# Shaping a nanobody against 7,8-dihydro-6-hydroxymethylpterin dimethyltransferase

The starting design is a nanobody modelled against a patch of loops and strands on its target, 7,8-dihydro-6-hydroxymethylpterin dimethyltransferase. All structures and effects on binding described here are computed rather than measured.

Target sequence: MRIGGLQKVSLIDYPGKISAIVFTQGCNYRCPFCHNKELVYPEFYEEPIPEEDVLSFLEKRKGKLDAVVITGGEPTIQKDLPQFIKKIKSMGYLIKLDTNGSNPETLAELLKKSQIDYVAMDVKAPPSKYDTLTGVETDTKKTQKSIKTIIASGIPHEFRTTVMRPLLKPADVLSIAKEIKGARLYALQKYASPKDKAGSHSSYTSFTDEELARLKDEVKNRYDVDCLIR

Starting design: EVQLVESGGGLVQPGGSLRLSCAASGFISSFDVMAWYRQAPGKGRELVAGILSNGRTYYADSVKGRFTISRDNAKNTLYLQMNSLRPEDTAVYYCAAYSGGGRTSGYTDHWGQGTLVTVSS

Predicted structure:
Amino acid sequence: MRIGGLQKVSLIDYPGKISAIVFTQGCNYRCPFCHNKELVYPEFYEEPIPEEDVLSFLEKRKGKLDAVVITGGEPTIQKDLPQFIKKIKSMGYLIKLDTNGSNPETLAELLKKSQIDYVAMDVKAPPSKYDTLTGVETDTKKTQKSIKTIIASGIPHEFRTTVMRPLLKPADVLSIAKEIKGARLYALQKYASPKDKAGSHSSYTSFTDEELARLKDEVKNRYDVDCLIR
Amino acid sequence: EVQLVESGGGLVQPGGSLRLSCAASGFISSFDVMAWYRQAPGKGRELVAGILSNGRTYYADSVKGRFTISRDNAKNTLYLQMNSLRPEDTAVYYCAAYSGGGRTSGYTDHWGQGTLVTVSS
């Protein structure tokens, strides 16, 4: 595992649980709005944290923390992710996996083996806009397969979309909501400019609170998916 | 927009007690997590105590057994009872509230402006 960060305690990243967060180093997307560029672009990589140091920390925290959130760049590009998860599960932790859904076979294996207890999957855009929102050429059949696999699994889960102008419109959000019909939760995430980072450039703006509230209601009314604004 | 306002800070002698209050303009029952953070001069902000919507509480090791977090939904107020105060507890204390899940996914957070606690003889 290439580990680019460890947050030792979080009250918010696993719903209802006290967790640690493992940030994996490396991503197969190049999203223009990414807040974790130090985990995505090799020129910004920091020195990796040794896996054994992370596992030693988690061993010491048994009984004090409930869960581990595995996020970062994209955890599913790490070939040893299943073995890493197995080690953490053996300590008695719950696992939440944050993923972009680009690796449906890995995700299906983890779900089938009951290696993850909560999944959060990013759905960046409708299929026609996926390359724009991810900054790379994408195979949206893979993301659609991941969506279906997560919904069919019966595992607690959510889908998340970061909404920003001019890349997305309200109709795009409703198109995504249709694709995830059957989901337990859809989170509309407010765009936050990375303006505090040197050299950042953004022409993107947030949706208004009123627009987000209307979208939340429409998602529920049209597709019967519980929706949150974050 | 939700606003959080801290009060109850001040100067206290070592071994003394203070009760911090955080009044919210919205319903505190709608937040998934509420928490107290502190920032001592020249240091980063650290999590002191948290309370989840299901009532589960968290305390930093440095304050466990001395501090108690609680909330009163009827008064829309979060509290931090601080007993057996030490000089190292000197900091600006901040109230925070969170809705909608994980911070790596663009969660919504709300912060107060802080209240100063000074523990000195």

Numbering runs sequentially along each chain, not by an antibody scheme. CDR1, CDR2 and CDR3 are the binder's variable loops.

Binder Val33, Leu47, Leu52 and Tyr58 gather around target Leu11, while binder Val33, Tyr98 and Tyr107 rest against target Ile12. Salt bridges join binder Arg56 to target Asp66 and binder Asp61 to target Arg61. In CDR3, the Gly100 backbone hydrogen-bonds to target Arg230, the Gly102 backbone to the target Ile12 backbone, and Arg103 to target Gln7.

## Trial 1

What does Val33→Ile do in CDR1?

Prediction: The design ranks far worse, and valine stays. Val33 lies against target Leu11 and Ile12, whereas the variant cannot be placed reliably on the target. Isoleucine adds only one carbon, which suggests there is little spare room here.

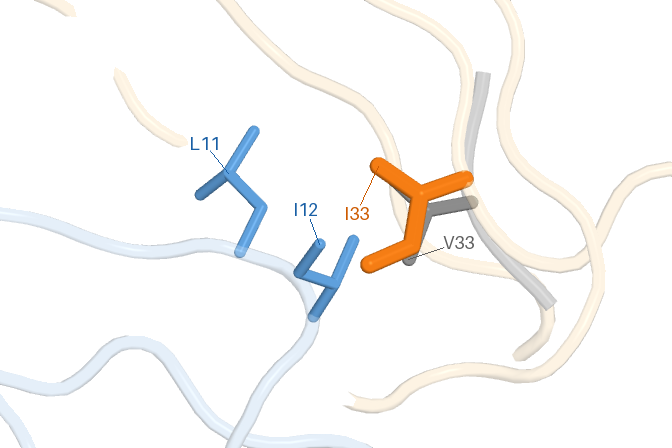
Val33→Ile beside target Leu11 and Ile12, with the old side chain gray, the new one orange and target residues blue. Throughout, dashed lines are the polar contacts of just the one model drawn; the text follows the consensus of the predictions, so the two can differ.

## Trial 2

How does Leu52→Phe in CDR2 fare?

Prediction: It is expected to help, giving the best design so far. Leucine contacts target Leu11, Gly16 and Lys17, while phenylalanine contacts Leu11, Gly16 and Ile18. The broad aromatic ring probably covers the hydrophobic surface of Leu11 and Ile18 more fully.

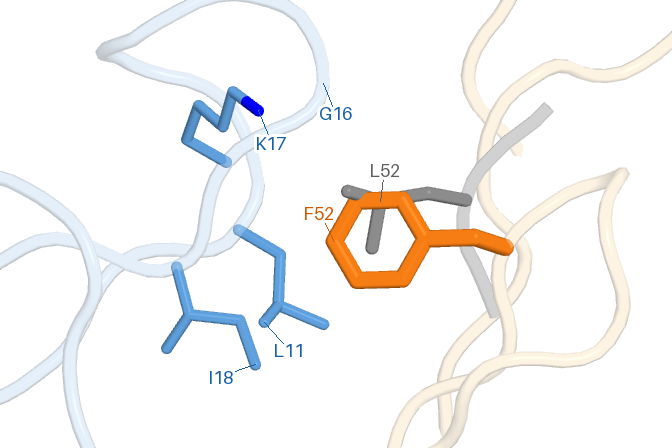
Leu52→Phe with target Leu11, Gly16, Lys17 and Ile18.

## Trial 3

What follows from Val33→Leu in CDR1?

Prediction: Predicted binding is greatly reduced, so valine is retained. Both side chains rest on target Leu11, and the contacts alone do not explain the loss. With isoleucine also faring badly, the likely limit is size: being hydrophobic is not enough at this position.

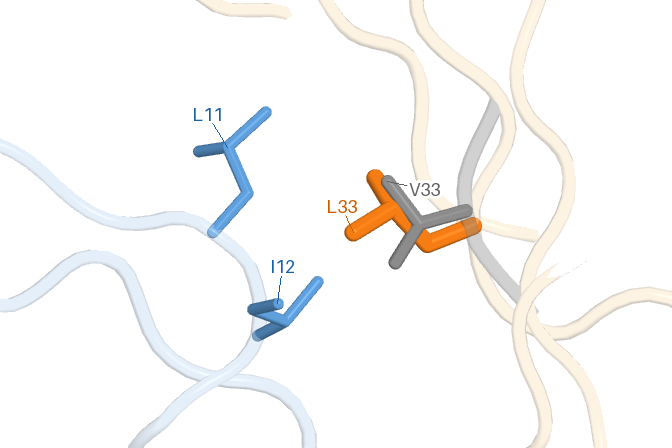
Val33→Leu beside target Leu11 and Ile12.

## Trial 4

What happens with Thr104→Gly + Ser105→Gly + Asp109→Ser in CDR3?

Prediction: The combination ranks better and is carried forward. None of the old residues touches the target consistently. Afterward, Gly104 grazes target Ile12 and Asp13, Gly105 grazes Ile12, and Ser109 has no lasting contact. Glycine may let the loop settle closer, and removing a negative charge may also matter, but no single replacement can be credited.

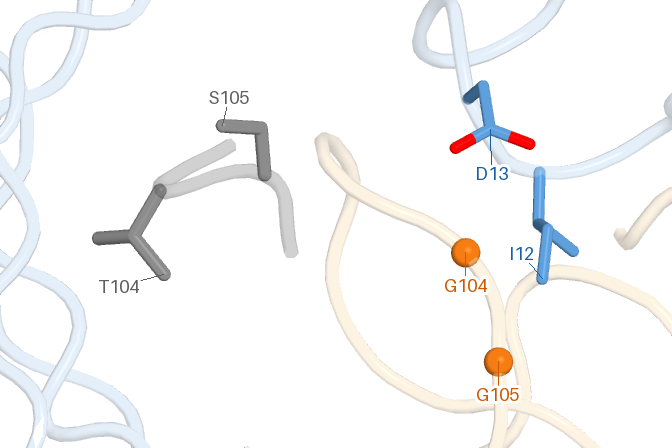
Thr104→Gly + Ser105→Gly near target Ile12 and Asp13, with the old binder overlaid on the new pose.

## Trial 5

How does Ile51→Met in CDR2 affect the design?

Prediction: Predicted binding is essentially unchanged, and isoleucine stays. Neither residue engages the target steadily, so exchanging one hydrophobic side chain for another here appears to matter little to the interface.

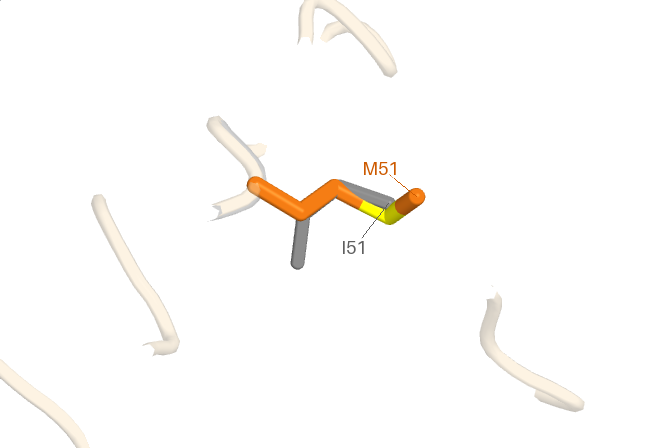
Ile51→Met, with no target residue near enough to draw.

## Trial 6

What is the effect of Asn54→Asp + Thr57→Leu in CDR2?

Prediction: The pair is expected to hurt and is dropped. Position 54 has no stable contact either way, and Leu57 loses threonine's light touch on target Ile18. The binder shifts, bringing its Tyr107 against target Pro15 and into a hydrogen bond with the Gly16 backbone. The salt bridge from binder Asp61 to target Arg61 breaks, a loss that may outweigh those gains. Either replacement could be responsible.

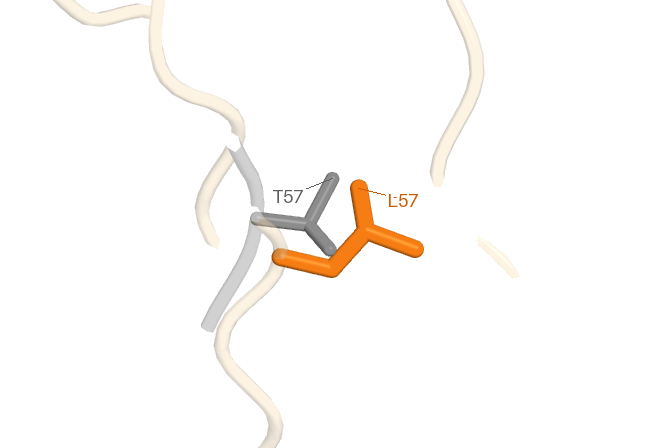
Thr57→Leu, with no target residue close enough to show.

## Trial 7

How does Arg56→His + Gly102→Ile, spanning CDR2 and CDR3, compare?

Prediction: It ranks far worse, and neither replacement is kept. Arg56 lies along target Ile18 and forms a salt bridge with Asp66. Histidine, shorter and mostly neutral, does neither. Gly102 brushes target Pro15, while Ile102 finds no steady partner. Losing arginine's reach and charge is a plausible cause, though a bulky residue at 102 could also restrict the loop.

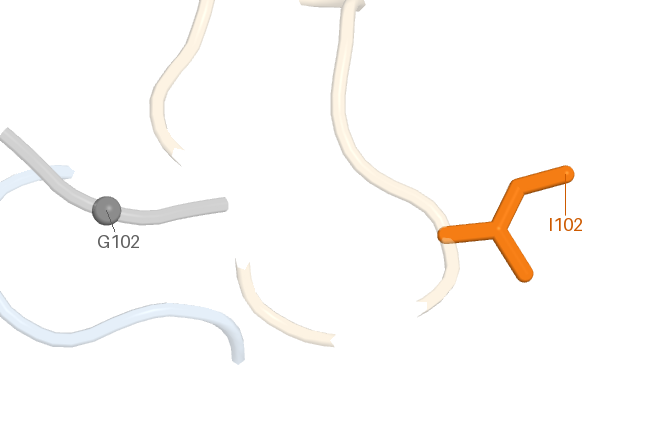
Gly102→Ile, with the old binder overlaid on the new pose and no target residue near enough to draw.

## Trial 8

What comes of Gly50→Arg + Arg56→Lys + Arg103→Gly in CDR2 and CDR3?

Prediction: Predicted binding is sharply reduced, and the set is discarded. Beforehand, Gly50 just reaches target Leu11, Arg56 engages target Ile18 and Asp66, and Arg103 skims target Arg230. The variant has no dependable placement, so its contacts cannot be read. A long, charged side chain beside hydrophobic Leu11 seems a poor fit, but the effects cannot be separated.

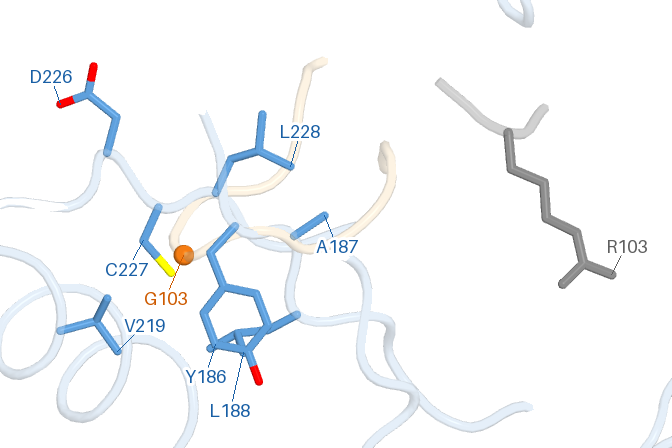
Arg103→Gly, with the variant overlaid on the earlier pose near target residues including Tyr186, Leu188, Asp226 and Leu228.

## Trial 9

What does Tyr58→Ala do in CDR2?

Prediction: It ranks worse, so tyrosine remains. The ring spans target Val9, Leu11 and Ile18, whereas alanine reaches only Ile18. The binder moves, and its Tyr107 gains a hydrogen bond to the target Gly16 backbone, while its Lys64 approaches the similarly charged target Arg61. Lost hydrophobic coverage probably drives the decline, perhaps along with that repulsion.

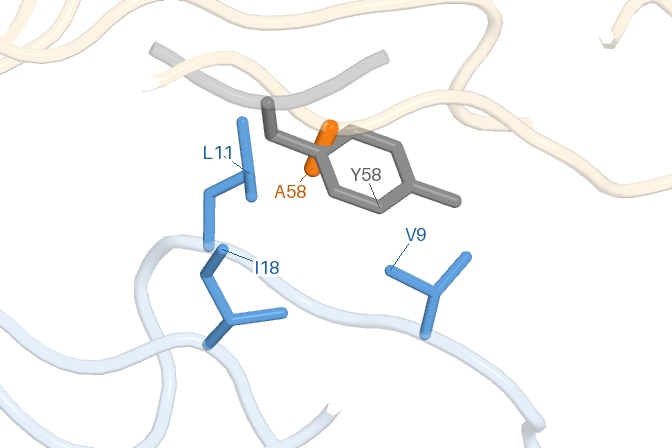
Tyr58→Ala with target Val9, Leu11 and Ile18.

## Trial 10

How does Ser53→Arg + Tyr107→Thr, in CDR2 and CDR3, fare?

Prediction: Predicted binding is improved, making this the best design so far. Position 53 has no consistent contact before or after. Tyr107 by now only grazes target Arg230, and threonine lightly touches both Lys190 and Arg230. The clearer changes lie nearby: the binder's Gly100 backbone regains its hydrogen bond to target Arg230, and binder Arg103 forms a salt bridge with target Asp13. A smaller residue at 107 may let CDR3 sit more favorably, although Arg53 could contribute.

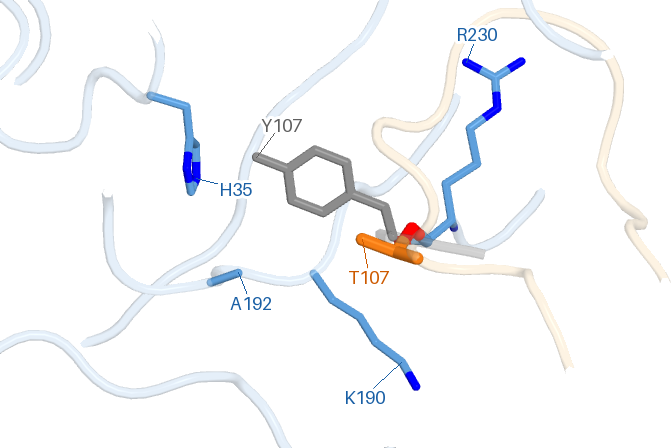
Tyr107→Thr with target His35, Lys190, Ala192 and Arg230.

## Trial 11

What happens with Asn54→Asp + Thr107→Tyr in CDR2 and CDR3?

Prediction: This is expected to hurt and is not adopted. Position 54 again lacks a steady partner. Tyrosine trades threonine's light contacts for packing against target Ile12 and a hydrogen bond to the Gly16 backbone, which binder Arg56 also bonds to in the shifted pose. However, binder Gly100 and Gly101 lose their backbone hydrogen bonds to target Arg230, and binder Arg103 loses its salt bridge to target Asp13. The local gains seem to cost the rest of CDR3 its hold, though Asp54 may share the blame.

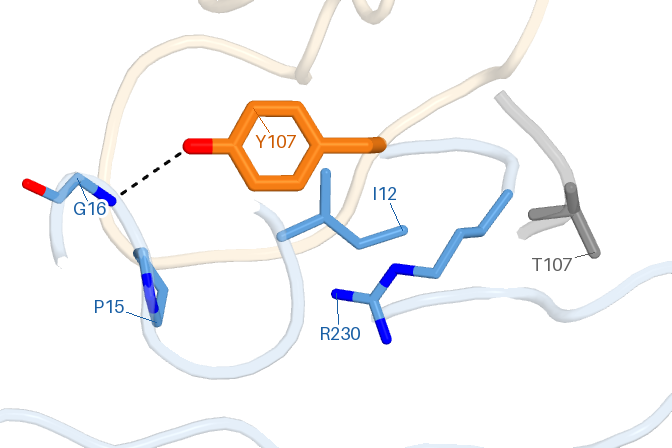
Thr107→Tyr with target Ile12, Pro15, Gly16 and Arg230, the old binder overlaid on the new pose.

## Trial 12

What is the effect of Gly50→Met in CDR2?

Prediction: The design ranks far worse, and glycine stays. Gly50 sits just within reach of target Leu11, and with methionine no trustworthy pose emerges. A long side chain probably takes space that Leu11 needs, which would also fit the result with arginine in trial 8.

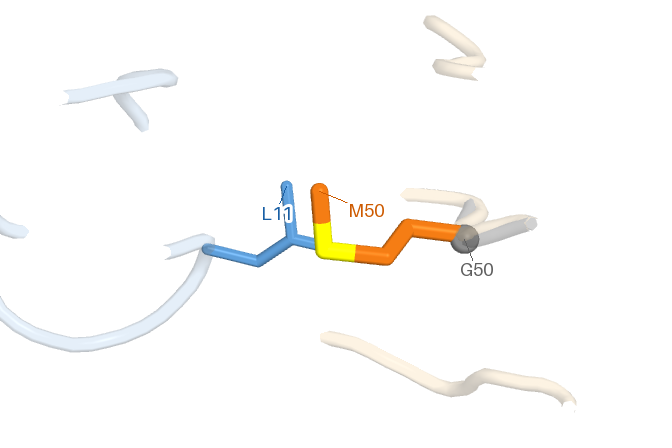
Gly50→Met beside target Leu11, with the variant overlaid on the earlier pose.

## Trial 13

How does Tyr98→Val in CDR3 compare?

Prediction: Predicted binding is reduced, so tyrosine is kept. Both residues contact target Ile12, but with valine the pose changes. Binder Arg103 loses its salt bridge to target Asp13 and nears positively charged target Arg160, while binder Thr108 no longer rests on target Arg230. The large ring may therefore help position the loop as well as cover Ile12.

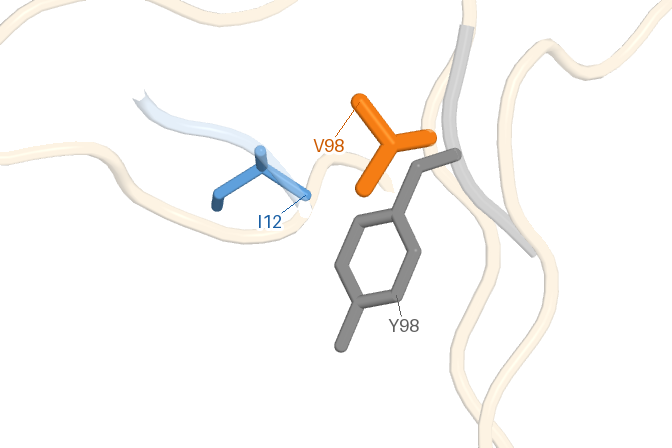
Tyr98→Val beside target Ile12.

## Trial 14

What follows from Gly101→Arg + Gly102→Arg + Gly104→Glu in CDR3?

Prediction: The combination ranks worse and is set aside. Beforehand, the backbones of Gly101 and Gly102 hydrogen-bond to target Arg230 and Ile12 respectively, and Gly104 skims target Gln189 and Arg230.

In the shifted pose, Arg101 meets target Pro15, hydrogen-bonds to Tyr118 and pairs with Glu158, but lies against like-charged Arg230. Arg102 hydrogen-bonds to target Gln7 and forms a salt bridge with Asp13. Glu104 touches target Phe33 and hydrogen-bonds to Thr162. Binder Val33 and Arg103 gain packing on target Ile12 and Arg230 respectively. Yet the backbone bonds from binder positions 100 to 102 disappear, as does the Arg103 salt bridge. The new contacts apparently cannot make up for the glycine-rich loop's fit.

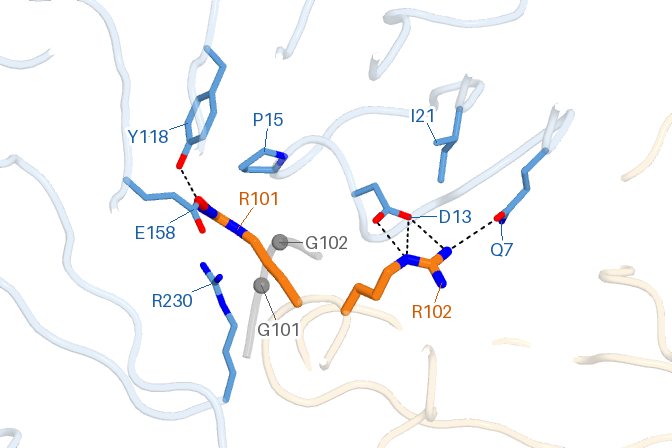
Gly101→Arg + Gly102→Arg near target residues including Gln7, Asp13, Glu158 and Arg230, with the old binder overlaid on the new pose.

## Trial 15

What does Asp32→Glu + Gly104→Phe + Thr107→Tyr do across CDR1 and CDR3?

Prediction: It is expected to hurt and is not carried forward. Position 32 makes no lasting contact in either form. Phe104 rests on target Arg184, where glycine brushed Gln189 and Arg230, and Tyr107 again engages target Ile12 and the Gly16 backbone. As the binder moves, its Phe52 leaves target Lys17, and its Gly100 and Gly101 lose their bonds to target Arg230. The resemblance to trial 11 suggests that tyrosine displaces the loop, but neither trial isolates it.

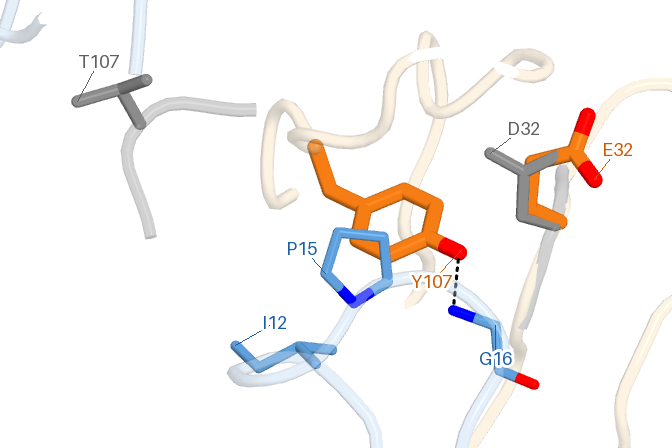
Thr107→Tyr + Asp32→Glu with target Ile12, Pro15 and Gly16, the old binder overlaid on the new pose.

## The final design

The overall best comes from trial 10 and carries Leu52→Phe + Ser53→Arg + Thr104→Gly + Ser105→Gly + Tyr107→Thr + Asp109→Ser. It ranks far better than the start, with moderate confidence in its predicted interface.

Final sequence: EVQLVESGGGLVQPGGSLRLSCAASGFISSFDVMAWYRQAPGKGRELVAGIFRNGRTYYADSVKGRFTISRDNAKNTLYLQMNSLRPEDTAVYYCAAYSGGGRGGGTTSHWGQGTLVTVSS

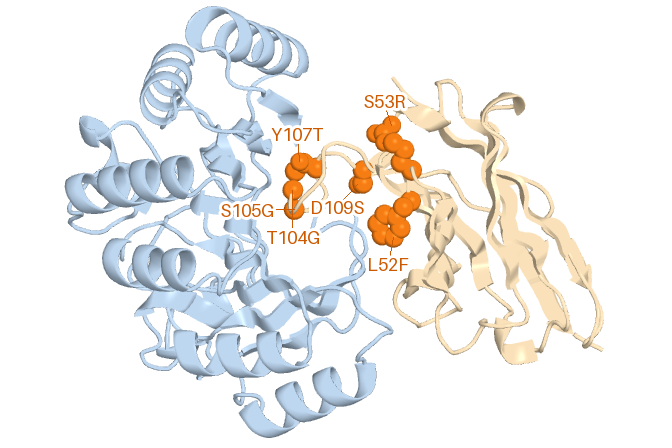
The final complex, with the target pale blue, the binder pale orange and side chains that differ from the start as orange spheres.

## What this target wants from a binder

The predictions favor a close hydrophobic fit over target Val9, Leu11, Ile12 and Ile18. Binder Phe52, Tyr58 and Tyr98 supply aromatic rings, each ranking above the smaller alternative tried, and framework Leu47 adds packing. Next to target Leu11, the binder does best with compact valine at 33 and glycine at 50.

Around this core, the models favor complementary charges: binder Arg56 with target Asp66, binder Asp61 with target Arg61, and binder Arg103 with target Asp13. They also favor a glycine-rich CDR3, whose backbone at 100 to 102 hydrogen-bonds to target Arg230 and Ile12 while binder Thr108 rests on Arg230. Small residues at 104, 105 and 107 suit this arrangement, although the evidence comes from combined replacements.

The predictions argue against enlarging binder positions 33 or 50, trimming the aromatic rings, or bringing like charges together. They also disfavor bulky CDR3 replacements that gain contacts of their own at the expense of the loop's backbone hydrogen bonds.